Q: The only tryptophan in Csm2, a CRISPR system Cms protein from Syntrophobacterales, sits in the largely helical site facing this antibody Fv.

The target sequence is: MSKQSVKGPLDEHVETFKKELRRLDELTADRLVEIARVVGEDLKVRDIKLNQIRRFLDGVRKVEADLSRRDADFSRVRDKIVLLQPKLAYAAGRHSELRKFAEILEAAVRSGAEKEENFWKLLRFIEGVIAYHRFYGGKES

The starting Fv is: VH: QVQLVQSGAEVKKPGASVKVSCKASGYILRNYRFHWVRQAPGQGLEYMGWIYAKNGATNYAQKFQGRVTMTRDTSISTVYMEVRRLRSDDTAVYYCATKEFLDVVWGQGTLVTVSS VL: DIVMTQSPSSLSASVGDRVTITCRASQNIIIWLHWYQHEPGKAPKLLIYAADFRAGGVTSRFSGSGSGTDFTLTISTLQPEDFATYYCLQSFSERFTFGGGTKVDIK

The predicted pose of the binder on its target:
């Protein structure tokens, strides 16, 4: 039995944000932060706990570490960036309230996998989402 | 997580210079800002400035303008901080630090003692 | 620069006590506040990052809370090894700034 018709700030913005996040290299820092704020607020409104996306966040940390290695090549790291998407899908399969979040992040991850510049913007975006989730009162567990 | 390893302790006379190194072994520095912070005996932490490893851009705190130079050698994953015209009140432990996803990583510190 | 006001500057406590330390930022830093434990002659030890994330290997008696401008570090049951100086640090801006520190001494 689904108990989720919870309305949140993402409801009216999903398609617009997906389009914008598909082009991370075209977004200003200010716009990226504003999208992150709305997404982070939506996570709080939907009562999402950060532990529910732990595998995704751990994956993000691993990609950052791998891309930062001296012998790193973006083409070799790209597949690991793409593989962040299954981690989101898994979380959304277990928690239907994550579906809109997963759609938003899928667009951002696809853009982040296209080139290194976009990955660093993806990292900042995810940090912003986490920051605002906690800022609005979201919890780890 | 990156590990930052700093050069060893140094003893200097007033008027000399000191250059402290900070190595991120096995990592490419290019997308990180490296911050330098010091703590004099019995004092709080004091911010000195940063270097952006990708292009070598620097930003020095006003107190240190003209006396501090930060450089990097990306081929050996190392940043440097040099203080010139040392005074006794430059005696401190000097730390490097960098931001990673969500957190800040610190080097172990380098004691610089300035005495006559 | 973002001014970090940490209080108290020192306190005396006994083993087993609950200790709270606060930092207030002069502007909204969202969650970008970190707590460090520092013993003279050693590197600062990260306890809490991004307001309330516990660093790896840090015992659960340390916890952080807060967001925006007001942040708290709590030691639930003080242990002998916790007598040290504690600092908050903000990483929100390009230039880090620090609280003045809180020295926790044995009573």
């Amino acid at each position: 039995m689904s108990k989720q018709s919870v309305k949140g700030p993402l409801d009216e913005h999903v398609e617009t944000f997906k389009k914008e996040l598909r082009r991370l290299d075209e977004l200003t820092a200010d716009r990226l932060v504003e999208i992150a704020r709305v997404v982070g607020e939506d996570l709080k409104v939907r009562d999402i706990k950060l532990n529910q996306i732990r595998r995704f966040l751990d994956g993000v940390r691993k990609v950052e570490a791998d891309l930062s290695r001296r012998d790193a090549d973006f083409s070799r790291v790209r597949d690991k960036i793409v593989l962040l998407q299954p981690k989101l899908a898994y979380a959304a399969g277990r928690h239907s309230e994550l579906r809109k979040f997963a759609e938003i992040l899928e667009a951002a991850v696809r853009s982040g996998a296209e080139k290194e510049e976009n990955f660093w913007k993806l990292l900042r975006f995810i940090e912003g989402v986490i920051a605002y989730h906690r800022f609005y009162g979201g919890k780890e567990s | 997580q990156v590990q930052l390893v700093q050069s060893g302790a140094e003893v200097k006379k007033p008027g000399a210079s000191v250059k402290v190194s900070c190595k991120a072994s096995g990592y490419i520095l290019r997308n990180y800002r490296f911050h330098w912070v010091r703590q004099a005996p019995g004092q709080g932490l004091e911010y000195m400035g940063w270097i952006y490893a990708k292009n070598g851009a620097t930003n020095y705190a006003q107190k240190f303008q003209g006396r501090v130079t930060m450089t990097r050698d990306t081929s050996i994953s190392t940043v440097y901080m040099e203080v010139r015209r040392l005074r006794s009140d430059d005696t401190a432990v000097y730390y490097c630090a960098t931001k990673e996803f969500l957190d800040v990583v610190w080097g172990q510190g380098t004691l610089v003692t300035v005495s006559s | 620069d973002i001014v970090m006001t940490q209080s108290p500057s020192s306190l005396s406590a006994s083993v087993g006590d609950r200790v709270t330390i606060t930092c207030r930022a002069s502007q909204n830093i969202i969650i970008w506040l970190h707590w460090y434990q520092h013993e003279p002659g050693k590197a600062p030890k990260l306890l809490i990052y991004a307001a309330d994330f516990r660093a790896g290997g840090v015992t659960s008696r340390f916890s952080g809370s807060g967001s925006g401008t007001d942040f708290t570090l709590t030691i639930s049951t003080l242990q002998p090894e916790d007598f040290a100086t504690y600092y908050c640090l903000q990483s929100f801006s390009e230039r880090f700034t620090f609280g003045g520190g809180t020295k926790v001494d044995i009573k």

How do the two meet?

A: The structures and outcomes here all come from modelling and have not been checked by experiment. Numbering runs sequentially along the heavy chain (HC), light chain (LC) and target. HC CDR-H1 lies along target Ser68 to Arg70 and reaches that tryptophan, Trp120. CDR-H3 sits against the target's helices, while the LC covers target Ala131 to Phe135.

Q: What happens with HC L102E, LC I31L and LC Y49R?

A: Predicted affinity is much lower. In the parent sequence, HC Leu102 rests on target Ile130, LC Ile31 contacts target Ala131 and Arg134, and LC Tyr49 hydrogen-bonds to target Arg61. The new design has no reliable pose. A carboxylate near target Glu127 and an arginine near Arg61 could both be repelled, but neither is tested alone.

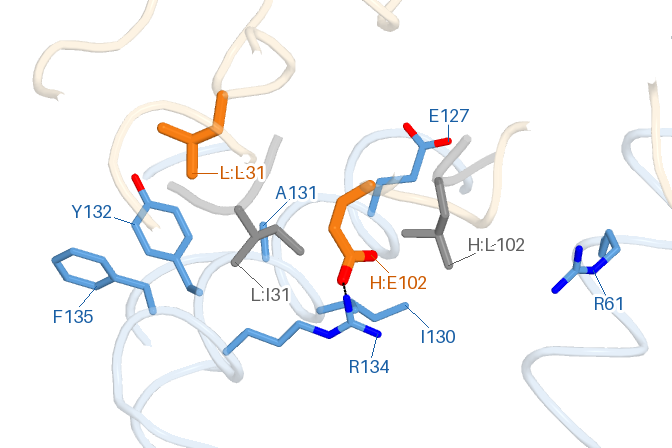
HC L102E and LC I31L near target Glu127, Ile130, Ala131 and Arg134, with old side chains gray, new ones orange and target residues blue. These views use one predicted model apiece and draw its polar contacts as dashes; the text goes by what most predictions agree on, which may be fewer bonds.

Q: And HC F101L alone?

A: It gives a much lower predicted affinity. HC Phe101, in CDR-H3, nestles among target Val60, Arg61, Leu123, Ile126, Glu127 and Ile130. Leucine probably cannot fill this mostly nonpolar pocket as the ring does, though the resulting complex is too uncertain to show it.

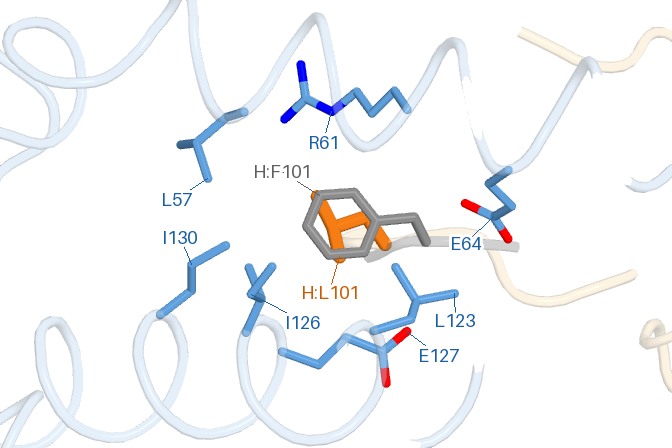
HC F101L among target Arg61, Leu123, Ile126 and Ile130.

Q: What about HC R30K, Y32S and L102F?

A: Again, predicted affinity is far lower. The substitutions alter HC Arg30's salt bridge partnership with target Glu116, remove the HC Tyr32 side chain that hydrogen-bonds to target Glu64 and Ser68, and add bulk beside target Ile130. With no dependable pose, the cause stays open.

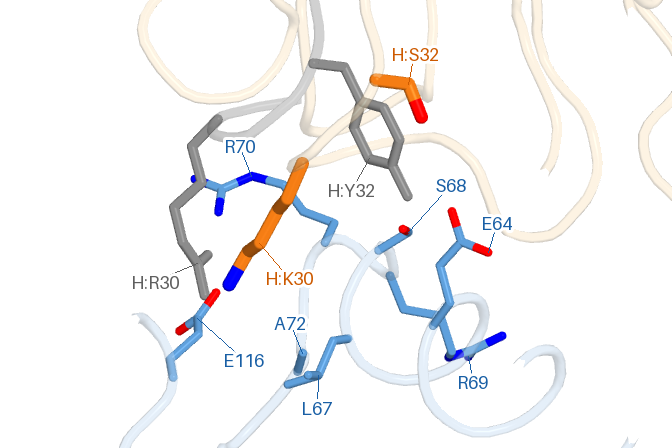
HC R30K and Y32S near target Glu64, Ser68 and Glu116.

Q: How do HC I28V, HC Y32R and LC I31L fare?

A: Predicted affinity is lower. HC Ile28 lies against target Arg69 and Arg70, and valine offers less surface there. The tyrosine's hydrogen bonds and the LC isoleucine's fit are also at stake, but the new contacts cannot be placed with confidence.

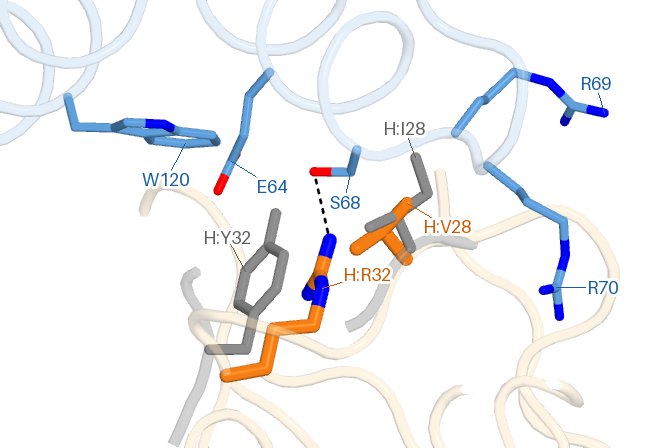
HC I28V and Y32R near target Glu64, Ser68, Arg69 and Arg70.

Q: What does LC R54L do?

A: Predicted affinity is higher, and this design becomes the parent sequence. Neither arginine nor leucine at this CDR-L2 position makes lasting contact with the target, so the contacts do not explain the gain.

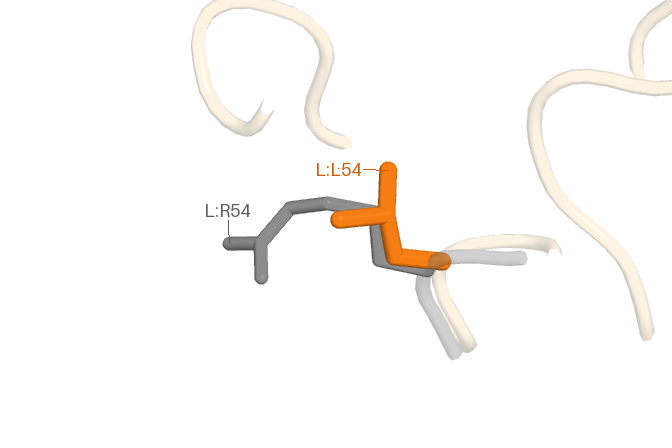
LC R54L, with no target residue close enough to draw.

Q: And HC Y27R, I28R and N31H?

A: Together they bring a higher predicted affinity, and all are carried forward. HC Arg27 leans on target Ser68 as the tyrosine did. HC Arg28 keeps the backbone hydrogen bond to Ser68, adds one to the backbone of target Leu67, and takes over the Glu116 salt bridge from HC Arg30. HC His31 keeps asparagine's hydrogen bond to target Glu116 and adds one to Trp120. HC Lys54 also pairs with target Glu117. Long, positive side chains and hydrogen-bond donors seem to suit this acidic patch, although the credit belongs to the group.

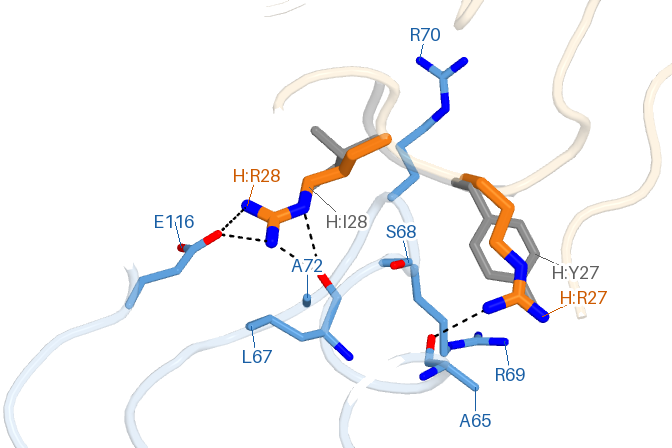
HC I28R and Y27R beside target Leu67, Ser68, Arg70 and Glu116.

Q: What comes of HC R30T, LC W32Q and LC D52S?

A: This design has lower predicted affinity. HC Thr30 loses the salt bridge that arginine now makes with target Glu117. LC Gln32 gives up tryptophan's packing against target Glu127 and Ala131, and LC Ser52 reduces a salt bridge with target Arg134 to a hydrogen bond. New contacts elsewhere, including HC Lys99 pairing with target Glu127, apparently do not compensate.

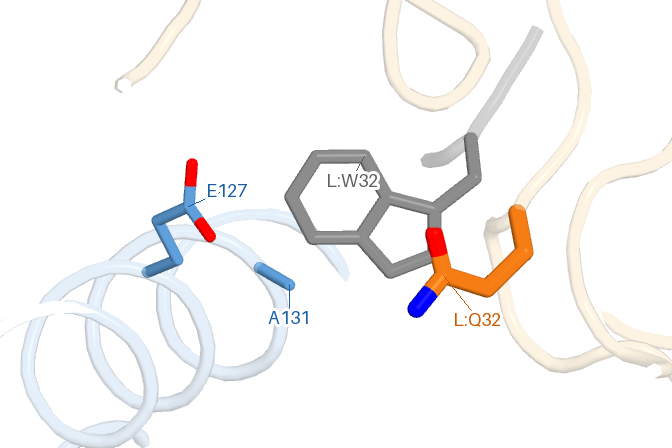
LC W32Q beside target Glu127 and Ala131.

Q: What about HC F101P?

A: Predicted affinity is much lower, and no convincing pose emerges. Proline removes the ring from the pocket, constrains the loop and lacks a backbone NH, where phenylalanine's backbone hydrogen-bonds to target Arg61 and Glu64. Any of these could matter.

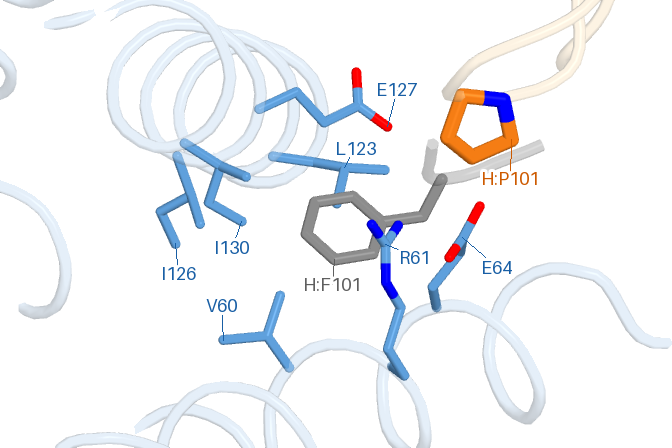
HC F101P among target Val60, Arg61, Glu64, Leu123 and Ile130.

Q: And HC R28M with LC N28V and W32Q?

A: The result is a far lower predicted affinity. HC Met28 only grazes target Ser68, losing arginine's hydrogen bonds and its salt bridge to target Glu116, and HC Gly26 releases the backbone of target Arg70. LC Val28 still meets target Phe135, but LC Gln32 again has no lasting contact. Loosening both CDR-H1 and CDR-L1 plausibly accounts for the drop.

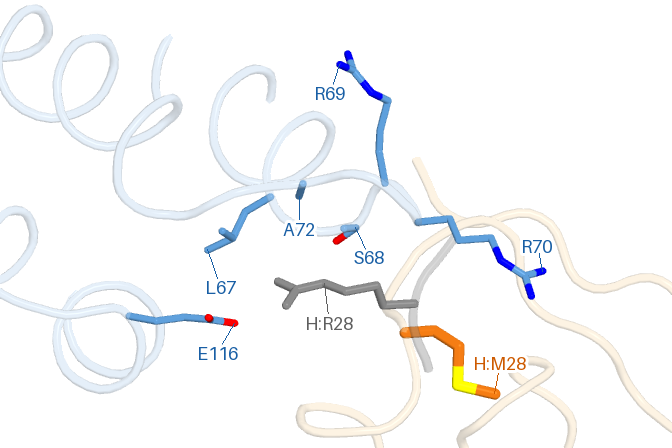
HC R28M near target Leu67, Ser68, Arg70 and Glu116.

Q: How about HC R28Y with LC I31V and D52I?

A: Predicted affinity is much lower here too. HC Tyr28 holds on to target Ser68 and Arg70 but loses the links to Leu67 and Glu116, the latter returning to HC Arg30. LC Val31 keeps its neighbours and adds target Phe135, while LC Ile52 can only lie against target Arg134. HC Lys54 also lets go of target Glu117. The net loss of charge pairing is a likely contributor.

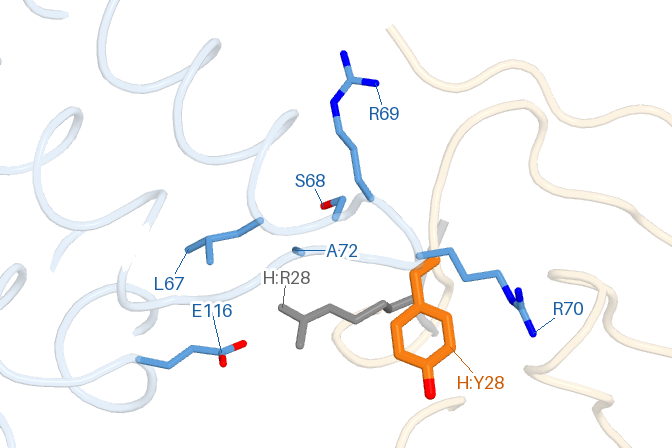
HC R28Y near target Leu67, Ser68, Arg70 and Glu116.

Q: What does HC Y32M change?

A: Predicted affinity is about the same, and the parent sequence stays. Tyrosine hydrogen-bonds to target Glu64 and Ser68 and touches Trp120, whereas methionine makes no consistent contact. Those interactions therefore look dispensable in this background, a caution against blaming this position for the earlier combined losses.

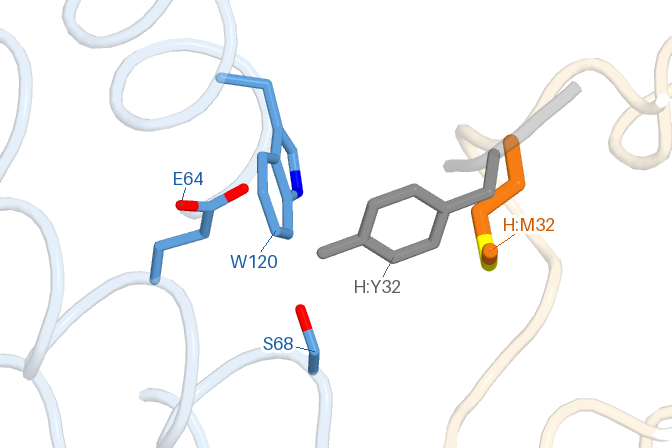
HC Y32M near target Glu64, Ser68 and Trp120.

Q: And HC D103T?

A: Predicted affinity is higher, so threonine joins the parent sequence. Neither residue engages the target steadily. Removing a negative charge from CDR-H3, which faces target Glu64 and Glu127, might help, but no direct contact shows this.

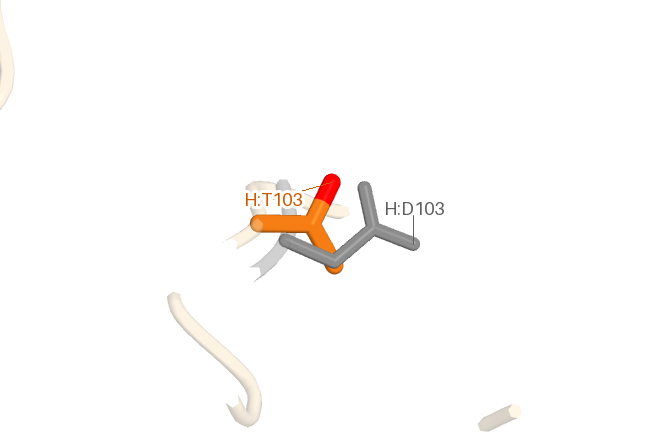
HC D103T, with no target residue close enough to draw.

Q: What about its neighbour, HC V104D?

A: That substitution leaves predicted affinity much lower. Neither valine nor aspartate has a stable target contact, yet the interface shifts. HC Leu102 loses its backbone hydrogen bond to target Glu127, HC Arg28 leaves target Arg70, and LC Asn28 leaves target Phe135, despite some new packing elsewhere. Valine may support the CDR-H3 shape in a way a charged residue cannot.

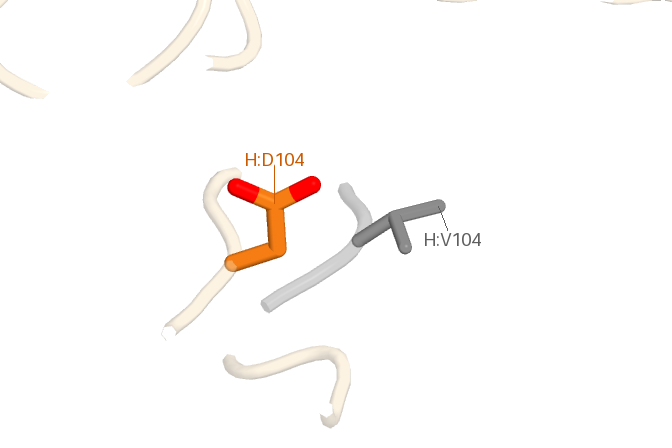
HC V104D, with the old binder laid onto the new pose and no target residue close enough to draw.

Q: How do HC E100M, LC D52S and LC F96W fare?

A: They yield higher predicted affinity and all enter the parent sequence. HC Glu100 only brushed target Glu64 and Glu127, both like charges, whereas neutral methionine settles against Glu64, plausibly easing repulsion. LC Ser52 again trades the salt bridge with target Arg134 for a hydrogen bond, and LC position 96 stays out of steady contact. HC Arg27 gains contacts with target Arg69 and the Ala65 backbone. No single substitution can claim the gain, but the Arg134 salt bridge seems optional.

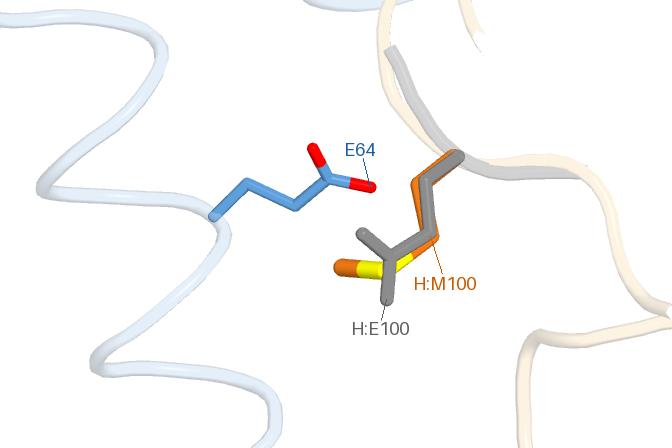
HC E100M beside target Glu64.

Q: And LC I30Q?

A: Predicted affinity is lower. LC Ile30 sits against target Ala131, Tyr132 and Phe135, while glutamine scarcely reaches Tyr132. LC Asn28 also loses target Phe135, and LC Trp32 loses target Glu127. This nonpolar patch appears to prefer a hydrophobic side chain, which may also steady the rest of CDR-L1.

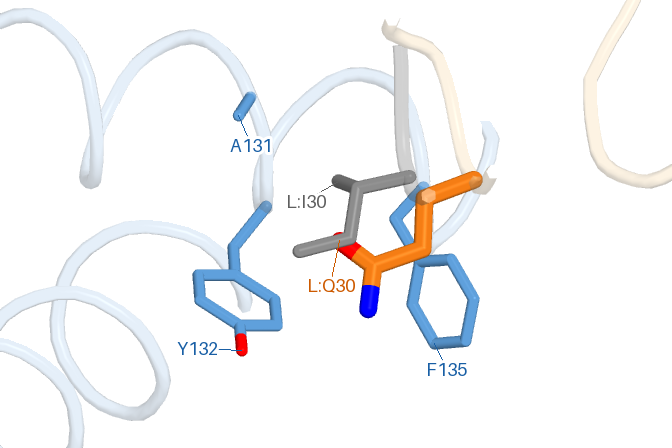
LC I30Q near target Ala131, Tyr132 and Phe135.

Q: What happens with HC F101G, HC L102F and LC S52T?

A: Their predicted affinity is lower than that of the parent sequence. HC Gly101 vacates the pocket, keeping only a faint touch on target Glu127. HC Phe102 loses the backbone hydrogen bond to Glu127 but spreads onto target Ala131, and LC Thr52 keeps the hydrogen bond to target Arg134. The empty pocket is the likeliest cost. The drop is smaller than with leucine or proline at HC 101, though the parent and accompanying substitutions differ.

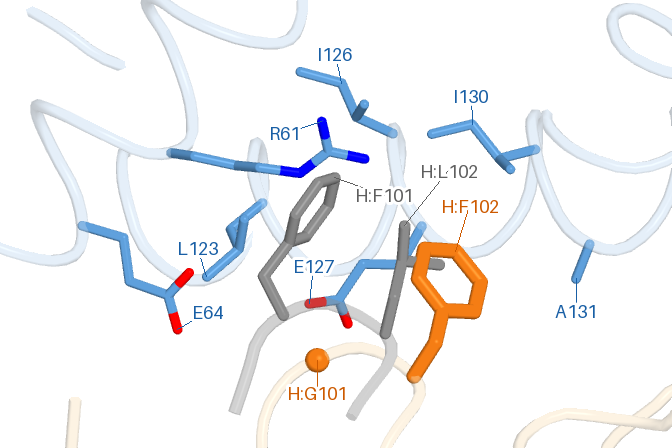
HC F101G and L102F among target Leu123, Glu127, Ile130 and Ala131.

Q: Which design comes out best overall?

A: The one carrying HC Y27R, I28R, N31H, E100M and D103T with LC D52S, R54L and F96W. Its predicted affinity is much higher than at the start, and its interface is modelled with confidence.

Its sequence is: VH: QVQLVQSGAEVKKPGASVKVSCKASGRRLRHYRFHWVRQAPGQGLEYMGWIYAKNGATNYAQKFQGRVTMTRDTSISTVYMEVRRLRSDDTAVYYCATKMFLTVVWGQGTLVTVSS VL: DIVMTQSPSSLSASVGDRVTITCRASQNIIIWLHWYQHEPGKAPKLLIYAASFLAGGVTSRFSGSGSGTDFTLTISTLQPEDFATYYCLQSFSERWTFGGGTKVDIK

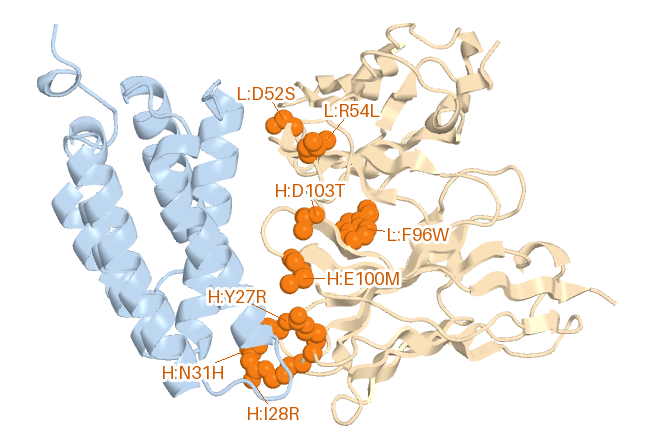
The final complex, with the target pale blue, the binder pale orange and side chains that differ from the start as orange spheres.

Q: What does this target want from a binder?

A: The predictions favor phenylalanine at HC 101, in the pocket lined by target Val60, Leu123, Ile126 and Ile130, with leucine beside it at HC 102. They favor hydrophobic LC Ile30 on target Ala131, Tyr132 and Phe135, and probably the large ring of LC Trp32. In CDR-H1 they favor HC Arg27, Arg28 and His31 as a set, bonding to the target backbone around Ser68 and to Glu116 and Trp120. A small polar residue at LC 52 appears sufficient for target Arg134, and HC 32 tolerates methionine.

The predictions lean against acidic residues in CDR-H3, most clearly at HC 104 and 103, against a smaller side chain at HC 101, and against glutamine at LC 30. Replacing HC Arg28 also looks risky, though that evidence comes only from combined substitutions.